Interviewer: The target is the bacterial addiction module toxin RelE: MSYDLILTDNFKKEAKKLLKKYASLKLELAELGELLQENPTLGISLGNGVFKIRLAVASKNKGKSGGMRILYLVRIINQKIYLFSIFDKSEKESISAKDITEILKMKTFYNTKPTSKS

The starting design is a 94-residue minibinder: DDDDDDDDDLTPEQRRLRRRVRRRFRRRMRRFYREFRREMRRNPEASPRDVAESVARALIRRGLFSPVAYLFIELFEIAGGDDEEFAAFLEEFE

The predicted pose of the binder on its target:
Amino acid sequence: MSYDLILTDNFKKEAKKLLKKYASLKLELAELGELLQENPTLGISLGNGVFKIRLAVASKNKGKSGGMRILYLVRIINQKIYLFSIFDKSEKESISAKDITEILKMKTFYNTKPTSKS
Amino acid sequence: DDDDDDDDDLTPEQRRLRRRVRRRFRRRMRRFYREFRREMRRNPEASPRDVAESVARALIRRGLFSPVAYLFIELFEIAGGDDEEFAAFLEEFE
């Protein structure tokens, strides 16, 4: 079983500051990519192929609120996983269904190139 | 207190999977790093990004890494890292 991992434009936008702020996050996101390729449904299902998963970040102060939240869409028919949102739980408690719907409607969502294609 | 730690959401089987994947990923990243360093020493004028992509491609073709290597390289670029920062970051796996 092999899924293409895709970072959407919205994910890249949200991730930019976090990746600069937390040095270990690059490693932890890549490791998550390996994990999701083995078990795409590991996260908590939000319906319609959308999942939420938490990610511990070693460079983040453990005395604060939890790590990152990652939202992703699994498209089984074409074996693609779209990472489409990331946020720091200490800065944002949750994401609404309305916000998810707006991200999924973005013009460039499905046109983003797969990151794992070689 | 709403504690949403990764490990709290996982079954014992899922925790074992995560540990297994972590060990394999780190082993593969160490191999990638060793090959990257070797190529940079042989070609000190080459772009670290180009060398990293070349090494990743070669290891993937040999079945010694996964396409996740490209995800890692892309994440580094999103952060705005330069060639020196990229090389230094890869050395942390040693």
């Amino acid at each position: 079983m092999s899924y293409d991992l895709i970072l959407t434009d919205n994910f890249k936008k949200e991730a930019k500051k976090l990746l600069k702020k937390y040095a270990s996050l690059k490693l932890e996101l890549a490791e998550l990519g390996e994990l999701l390729q083995e078990n795409p449904t590991l996260g908590i299902s939000l319906g319609n192929g959308v999942f939420k998963i938490r990610l511990a970040v070693a460079s983040k102060n453990k005395g604060k609120s939890g790590g990152m939240r990652i939202l992703y869409l699994v498209r089984i028919i074409n074996q693609k996983i779209y990472l489409f949102s990331i946020f720091d739980k200490s800065e944002k408690e949750s994401i609404s269904a309305k916000d998810i719907t707006e991200i999924l409607k973005m013009k460039t969502f499905y046109n983003t190139k797969p990151t794992s294609k070689s | 207190d709403d504690d949403d730690d990764d490990d709290d959401d996982l079954t014992p089987e899922q925790r074992r999977l995560r540990r297994r994947v972590r060990r394999r990923f780190r082993r593969r990243m160490r191999r990638f790093y060793r090959e990257f360093r070797r190529e940079m020493r042989r070609n000190p004028e080459a772009s670290p990004r180009d060398v990293a992509e070349s090494v990743a491609r070669a290891l993937i073709r040999r079945g010694l890494f996964s396409p996740v290597a490209y995800l890692f390289i892309e994440l580094f670029e999103i952060a705005g890292g330069d060639d020196e920062e990229f090389a230094a970051f890869l050395e942390e796996f040693e």

How does it sit?

Designer: Its first helix lies along RelE's Leu27 to Leu42, and its third reaches Leu7, Lys12, Leu19 and Lys26. The fourth meets RelE's Lys26 and Leu27, and the acidic N-terminal loop reaches Arg54. All structures and outcomes here are computed predictions, untested by experiment.

Interviewer: What does R20T/F25A do?

Designer: Binder Arg20 grazes RelE's Glu38, while Phe25 covers Leu27, Ala30, Glu31 and Glu34. The design underperforms in silico. Thr20 has no lasting contact and Ala25 keeps only Glu31, so losing the ring probably matters.

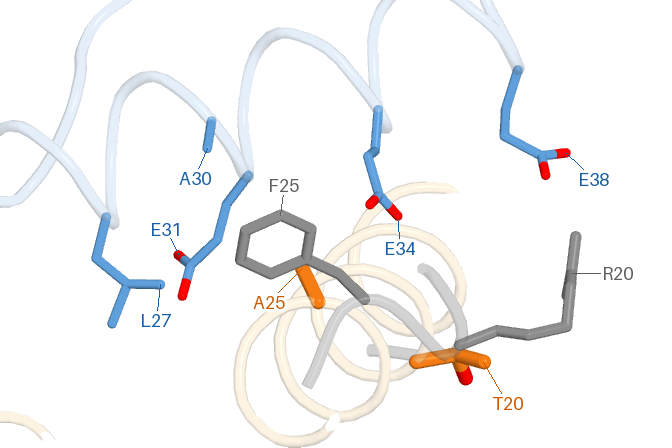
Binder F25A and R20T, old side chains gray and new orange, beside RelE's Leu27, Glu31, Glu34 and Glu38 in blue. Dashes in these pictures mark polar contacts in a single prediction; the text goes by what most predictions agree on, which may be fewer bonds.

Interviewer: And D6F/L17V/F72Y?

Designer: Binder Asp6 brushes RelE's Arg54, Leu17 meets Leu35, Glu38 and Asn39, and Phe72 meets Lys26 and Leu27. Computed binding goes down. Phe6 and Tyr72 add contacts, but the shorter Val17 hardly reaches RelE, which may outweigh them.

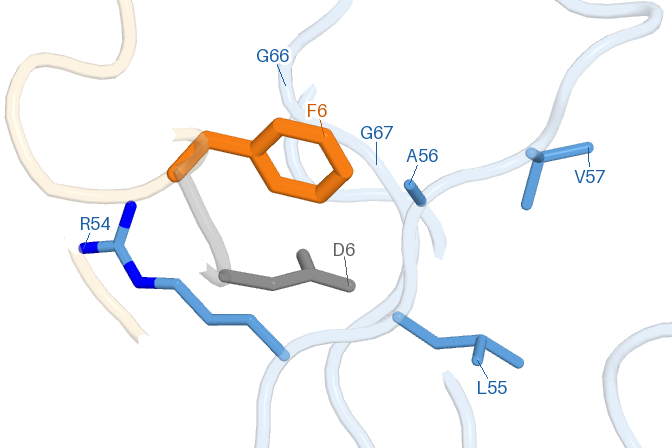
Binder D6F beside RelE's Arg54, Leu55, Ala56 and Gly67.

Interviewer: What about D6L/F25R/Y70I?

Designer: Besides Asp6 and Phe25, this replaces binder Tyr70, which skims RelE's tail, Thr115 to Ser118. Computed binding goes down sharply. Leu6 finds RelE's Ile53, but Arg25 gives up Leu27 and Ala30, and binder Arg24, Arg28 and Ser66 lose their bonds to RelE's Glu34. Arginine seems a poor substitute on that partly nonpolar surface.

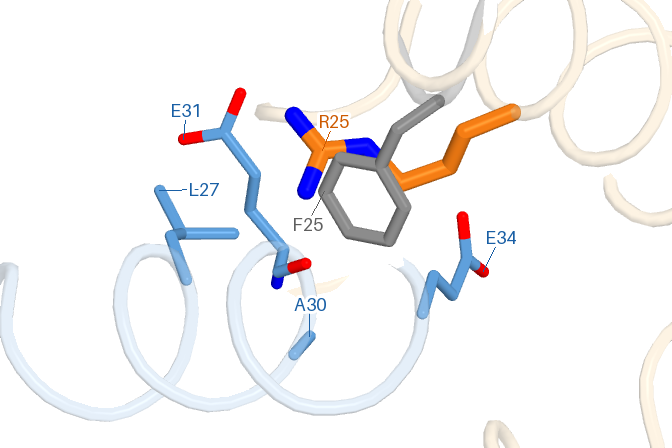
Binder F25R beside RelE's Leu27, Ala30, Glu31 and Glu34.

Interviewer: How does R18E/E74N/I78K fare?

Designer: Binder Arg18 touches RelE's Leu35, Glu74 pairs with Lys12 and touches Thr115, and Ile78 rests against Lys12, Lys16 and Leu19. It underperforms in silico. The pose shifts: Glu18 keeps Leu35, but Asn74 disengages and Lys78 only grazes Lys16. Removing an acid and adding a positive charge near RelE's lysines is probably unfavorable.

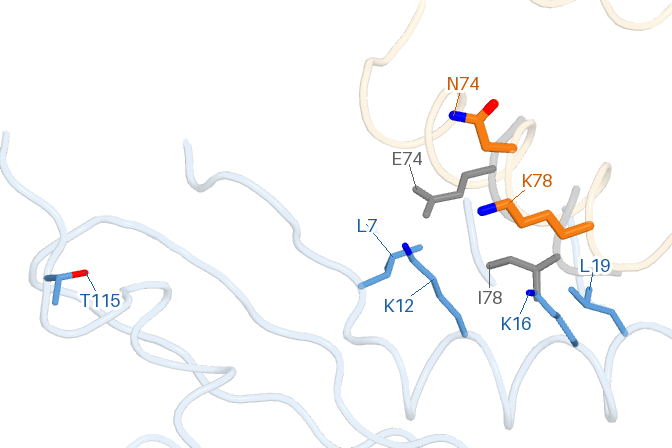
Binder I78K and E74N beside RelE's Lys12, Lys16, Leu19 and Thr115.

Interviewer: And L17V/F25M/L71F?

Designer: Binder Leu17 and Phe25 lie along RelE's Leu27 to Asn39, and Leu71 touches its Leu7. This underperforms by a wide margin in silico. Phe71 gains RelE's Leu5, Ala30 and Leu83 in a shifted pose, while Val17 nearly lets go and Met25 misses Leu27. Looser packing along the first helix may be responsible.

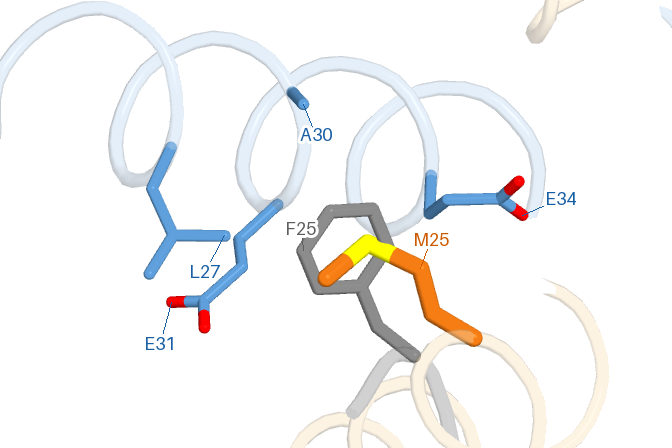
Binder F25M beside RelE's Leu27, Ala30, Glu31 and Glu34.

Interviewer: What happens with R24M/F25D?

Designer: Binder Arg24 forms salt bridges with RelE's Glu34 and Glu38, next to the patch under Phe25. Computed binding goes down steeply. No reliable pose emerges, so the new contacts are unknown, but an aspartate facing RelE's Glu31 and Glu34 would plausibly be repelled.

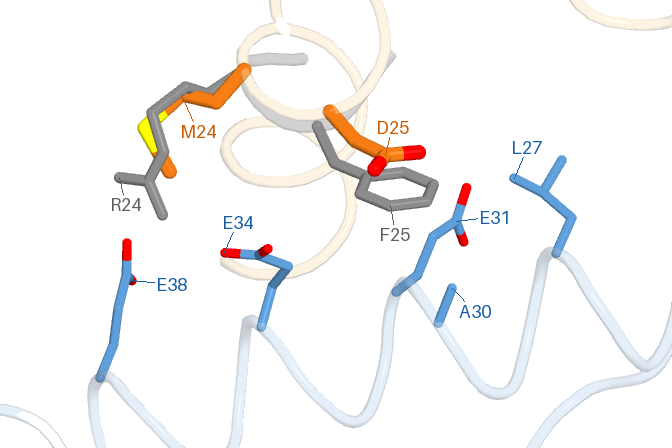
Binder F25D and R24M with RelE's Leu27, Glu31, Glu34 and Glu38.

Interviewer: And Q14K/L17N/Y70Q?

Designer: Binder Gln14 touches RelE's Leu42, Leu17 sits by Leu35, and Tyr70 skims the tail. In silico, it underperforms the start. Lys14 and Gln70 hold nothing steadily, Asn17 makes only glancing contact, and binder Leu10 leaves RelE's Leu42. The target's two leucines likely lose useful cover.

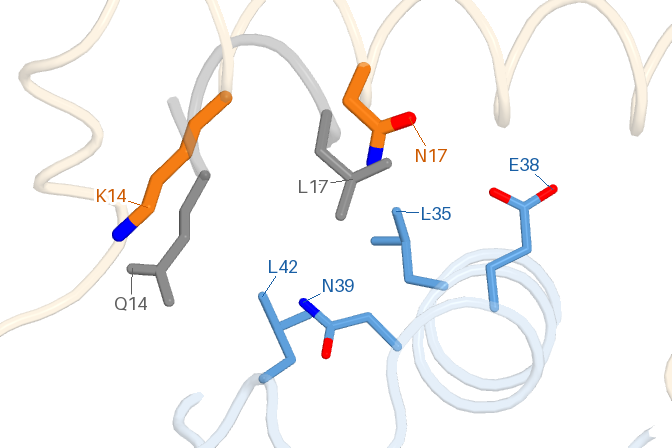
Binder L17N and Q14K beside RelE's Leu35, Glu38, Asn39 and Leu42.

Interviewer: What of D6Q/V21L/F89Q?

Designer: Binder Asp6 brushes RelE's Arg54, Val21 meets Glu34, Leu35 and Glu38, and Phe89 meets Lys26 and Leu27. Computed binding goes down. Gln6 changes little, Leu21 loses Glu34, and Gln89 trades its packing for a hydrogen bond to Lys26. Either loss could contribute.

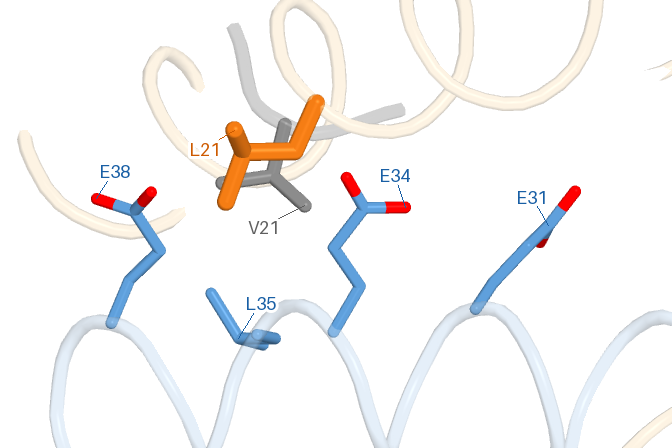
Binder V21L beside RelE's Glu34, Leu35 and Glu38.

Interviewer: And L17S/V68N?

Designer: Binder Leu17 covers RelE's Leu35, Glu38 and Asn39, and Val68 lies against Ala30 and Glu34. The pair underperforms in silico. Ser17 loses contact, Asn68 only grazes the target, and binder Leu10 and Gln14 leave RelE's Leu42. Both mutated sites appear to prefer nonpolar side chains.

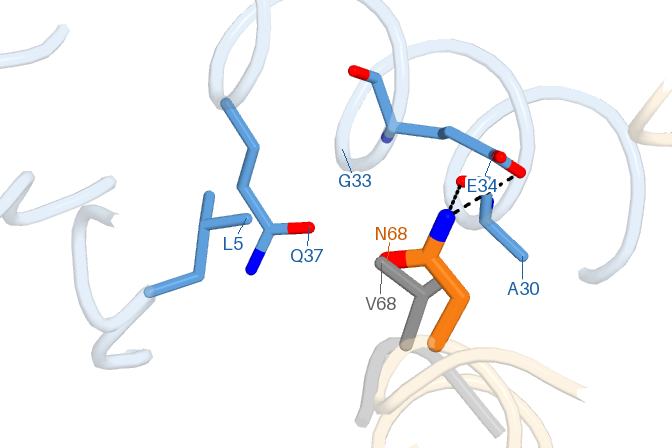
Binder V68N beside RelE's Leu5, Ala30, Glu34 and Gln37.

Interviewer: How about D5Y/D6I/S66Y?

Designer: Binder Asp5 has no stable partner, Asp6 brushes RelE's Arg54, and Ser66 hydrogen-bonds to Glu34. Computed binding goes down, leaving the start as the current lead. Tyr5 grazes RelE's Ala56 and Ile6 reaches Ile53 and Leu55, but Tyr66 loses the hydrogen bond, which may cost more.

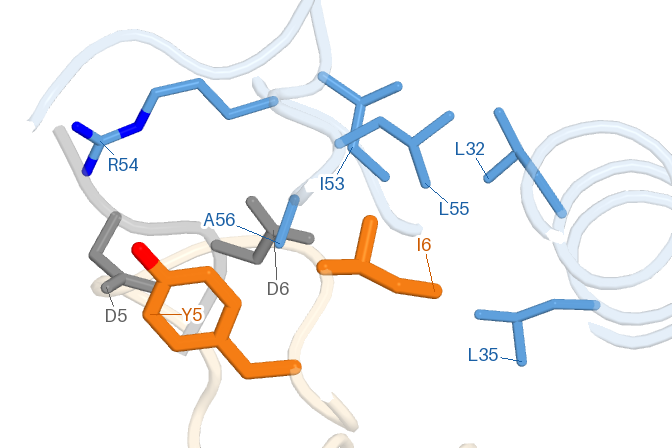
Binder D6I and D5Y beside RelE's Ile53, Arg54, Leu55 and Ala56.

Interviewer: And D2A/D6M?

Designer: Binder Asp2 and Asp6 lightly touch RelE's Lys89 and Arg54, respectively. This outperforms the start in silico and becomes the current lead, so both mutations carry forward. Ala2 has no steady partner, while Met6 settles against RelE's Leu35, Ile53 and Arg54. A flexible hydrophobic chain plausibly suits that patch, though neither mutation is tested alone.

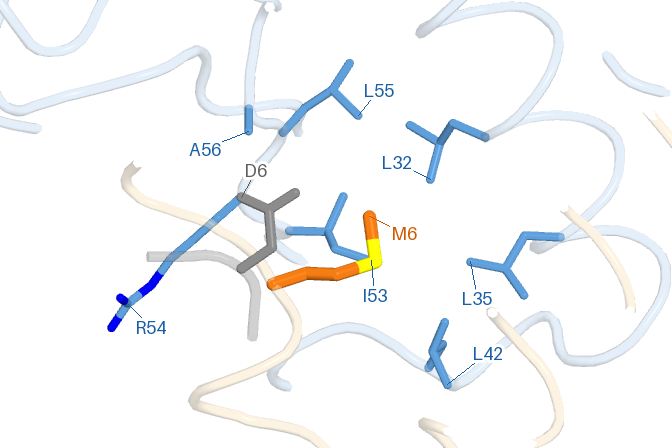
Binder D6M beside RelE's Leu35, Ile53 and Arg54.

Interviewer: What does L10M/L71Q/I78V do?

Designer: Binder Leu10 touches RelE's Leu42, Leu71 touches Leu7, and Ile78 spans Lys12, Lys16 and Leu19. Against the current lead, computed binding goes down. The binder shifts, Gln71 hydrogen-bonds to the backbone of RelE's Leu5, and Met10 and Val78 make only faint contact. Reduced hydrophobic packing is the likely cost.

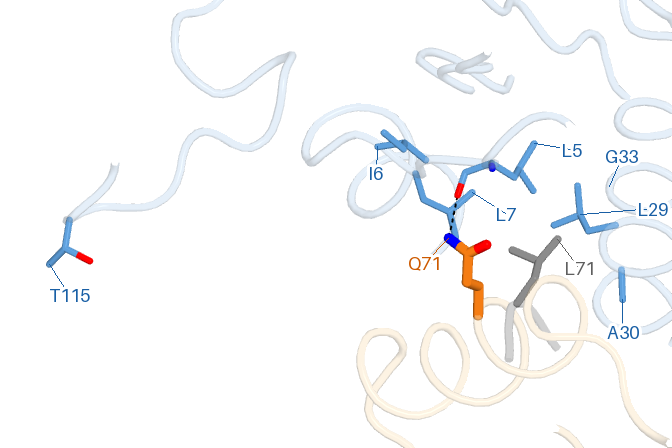
Binder L71Q beside RelE's Leu5, Leu7 and Ala30.

Interviewer: And D4Y/R24Q/F76Y?

Designer: Binder Asp4 pairs with RelE's Arg54 and Arg69, Arg24 pairs with Glu34 and Glu38, and Phe76 leans on Lys26. The design underperforms in silico. Tyr4 meets RelE's Ala56 instead, while Gln24 and Tyr76 disengage. Losing the acid beside RelE's arginines is one plausible cause.

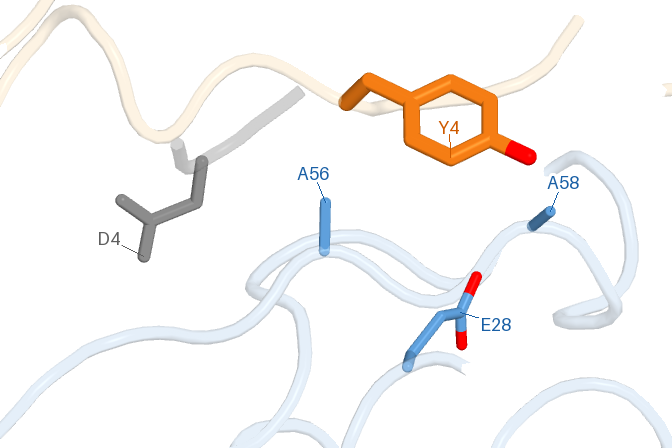
Binder D4Y, with the old binder laid onto the new pose, near RelE's Glu28, Ala56 and Ala58.

Interviewer: What about A69S/Y70T/G81S?

Designer: Binder Ala69 and Gly81 have no regular contacts, and Tyr70 grazes RelE's Thr115. Computed binding goes up, and all three mutations join the current lead. Ser69 hydrogen-bonds to RelE's Glu34, Thr70 brushes Ser116, and Ser81 brushes Lys26. Binder Val68 also gains RelE's Leu5. A small hydroxyl suits a nearby carboxylate and may help, but its share cannot be separated.

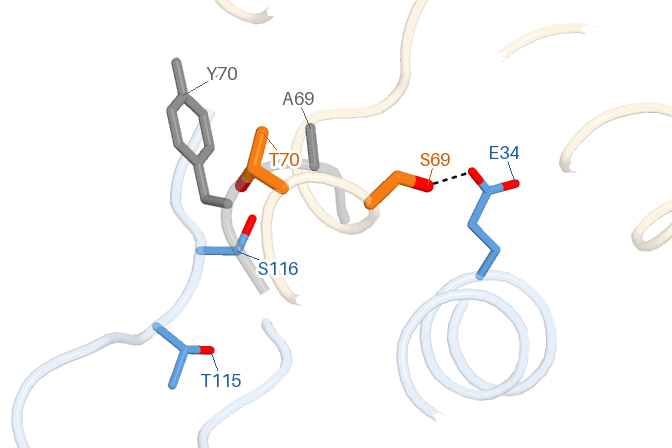
Binder A69S and Y70T beside RelE's Glu34, Thr115 and Ser116.

Interviewer: And V68N/A79D?

Designer: Binder Val68 now nestles among RelE's Leu5, Gly33, Glu34 and Gln37, and Ala79 touches Leu19. It underperforms the current lead in silico. Asn68 retains only Gln37, with a hydrogen bond, while Asp79 keeps Leu19 and adds bonds to RelE's Lys20 and Lys26. These polar gains apparently fail to replace the valine's packing.

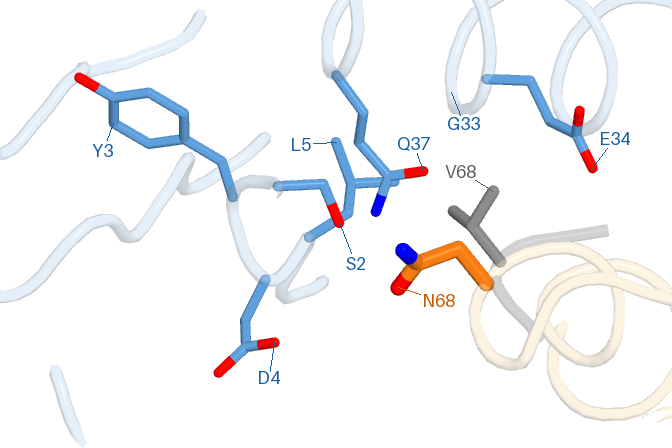
Binder V68N beside RelE's Leu5, Gly33, Glu34 and Gln37.

Interviewer: How does R24G/F89L fare?

Designer: Binder Arg24 bridges RelE's Glu34 and Glu38, and Phe89 now touches Ala23 and Leu27. Computed binding is about level, so the current lead stays. Gly24 loses the bridges, and Leu89 lies against RelE's Lys26 and Leu27. Those bridges may be dispensable, unless other changes compensate.

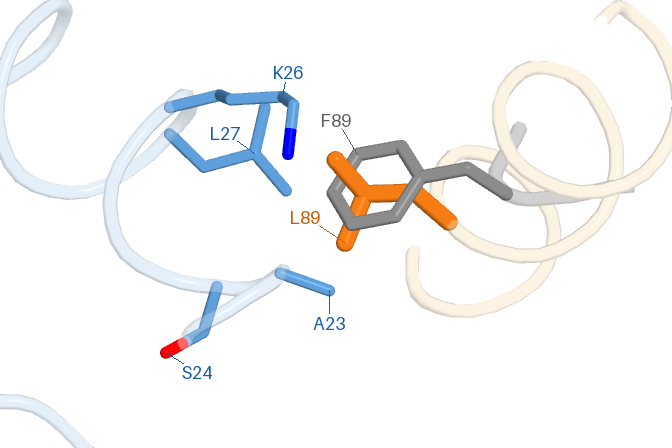
Binder F89L beside RelE's Ala23, Lys26 and Leu27.

Interviewer: Which design is best overall?

Designer: The one carrying D2A/D6M/A69S/Y70T/G81S, which far outperforms the start in silico and has a confidently predicted interface: DADDDMDDDLTPEQRRLRRRVRRRFRRRMRRFYREFRREMRRNPEASPRDVAESVARALIRRGLFSPVSTLFIELFEIAGSDDEEFAAFLEEFE

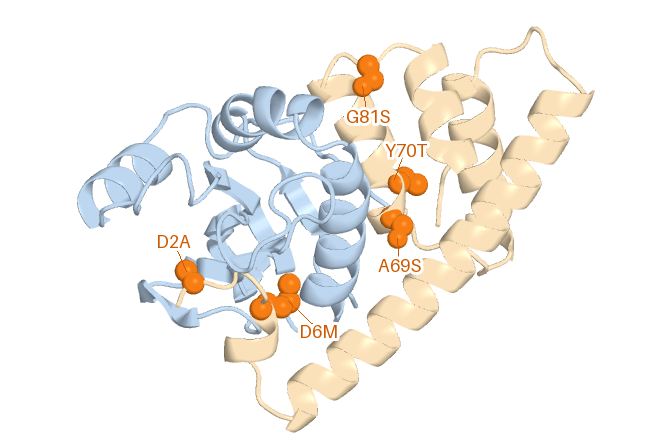
The final complex, with RelE pale blue, the binder pale orange and side chains that differ from the start as orange spheres.

Interviewer: What does RelE want from a binder?

Designer: The mutations come in groups, so individual preferences are inferences. The predictions favor hydrophobic packing from two helices. On the binder's first, that means Leu17 and Val21 near RelE's Leu35, and Phe25 over Ala30 and Glu31. On its third, it means Val68, Leu71 and Ile78 against RelE's Leu5, Leu7 and Leu19.

They also favor methionine at binder position 6, near RelE's Leu35 and Ile53. Other hydrophobic residues there appear only in underperforming designs with additional mutations, so they are not ruled out. Binder position 89 seems to accept phenylalanine or leucine.

Around this packing, they favor matched polar partners: binder Asp4 by RelE's Arg69, Glu74 by its Lys12, and small serines at 66 and 69 by its Glu34. They disfavor shrinking binder position 17, replacing the ring at 25, especially with a charge, and making 68, 71 or 78 polar. New contacts elsewhere do not recover computed binding in the designs that give up that packing.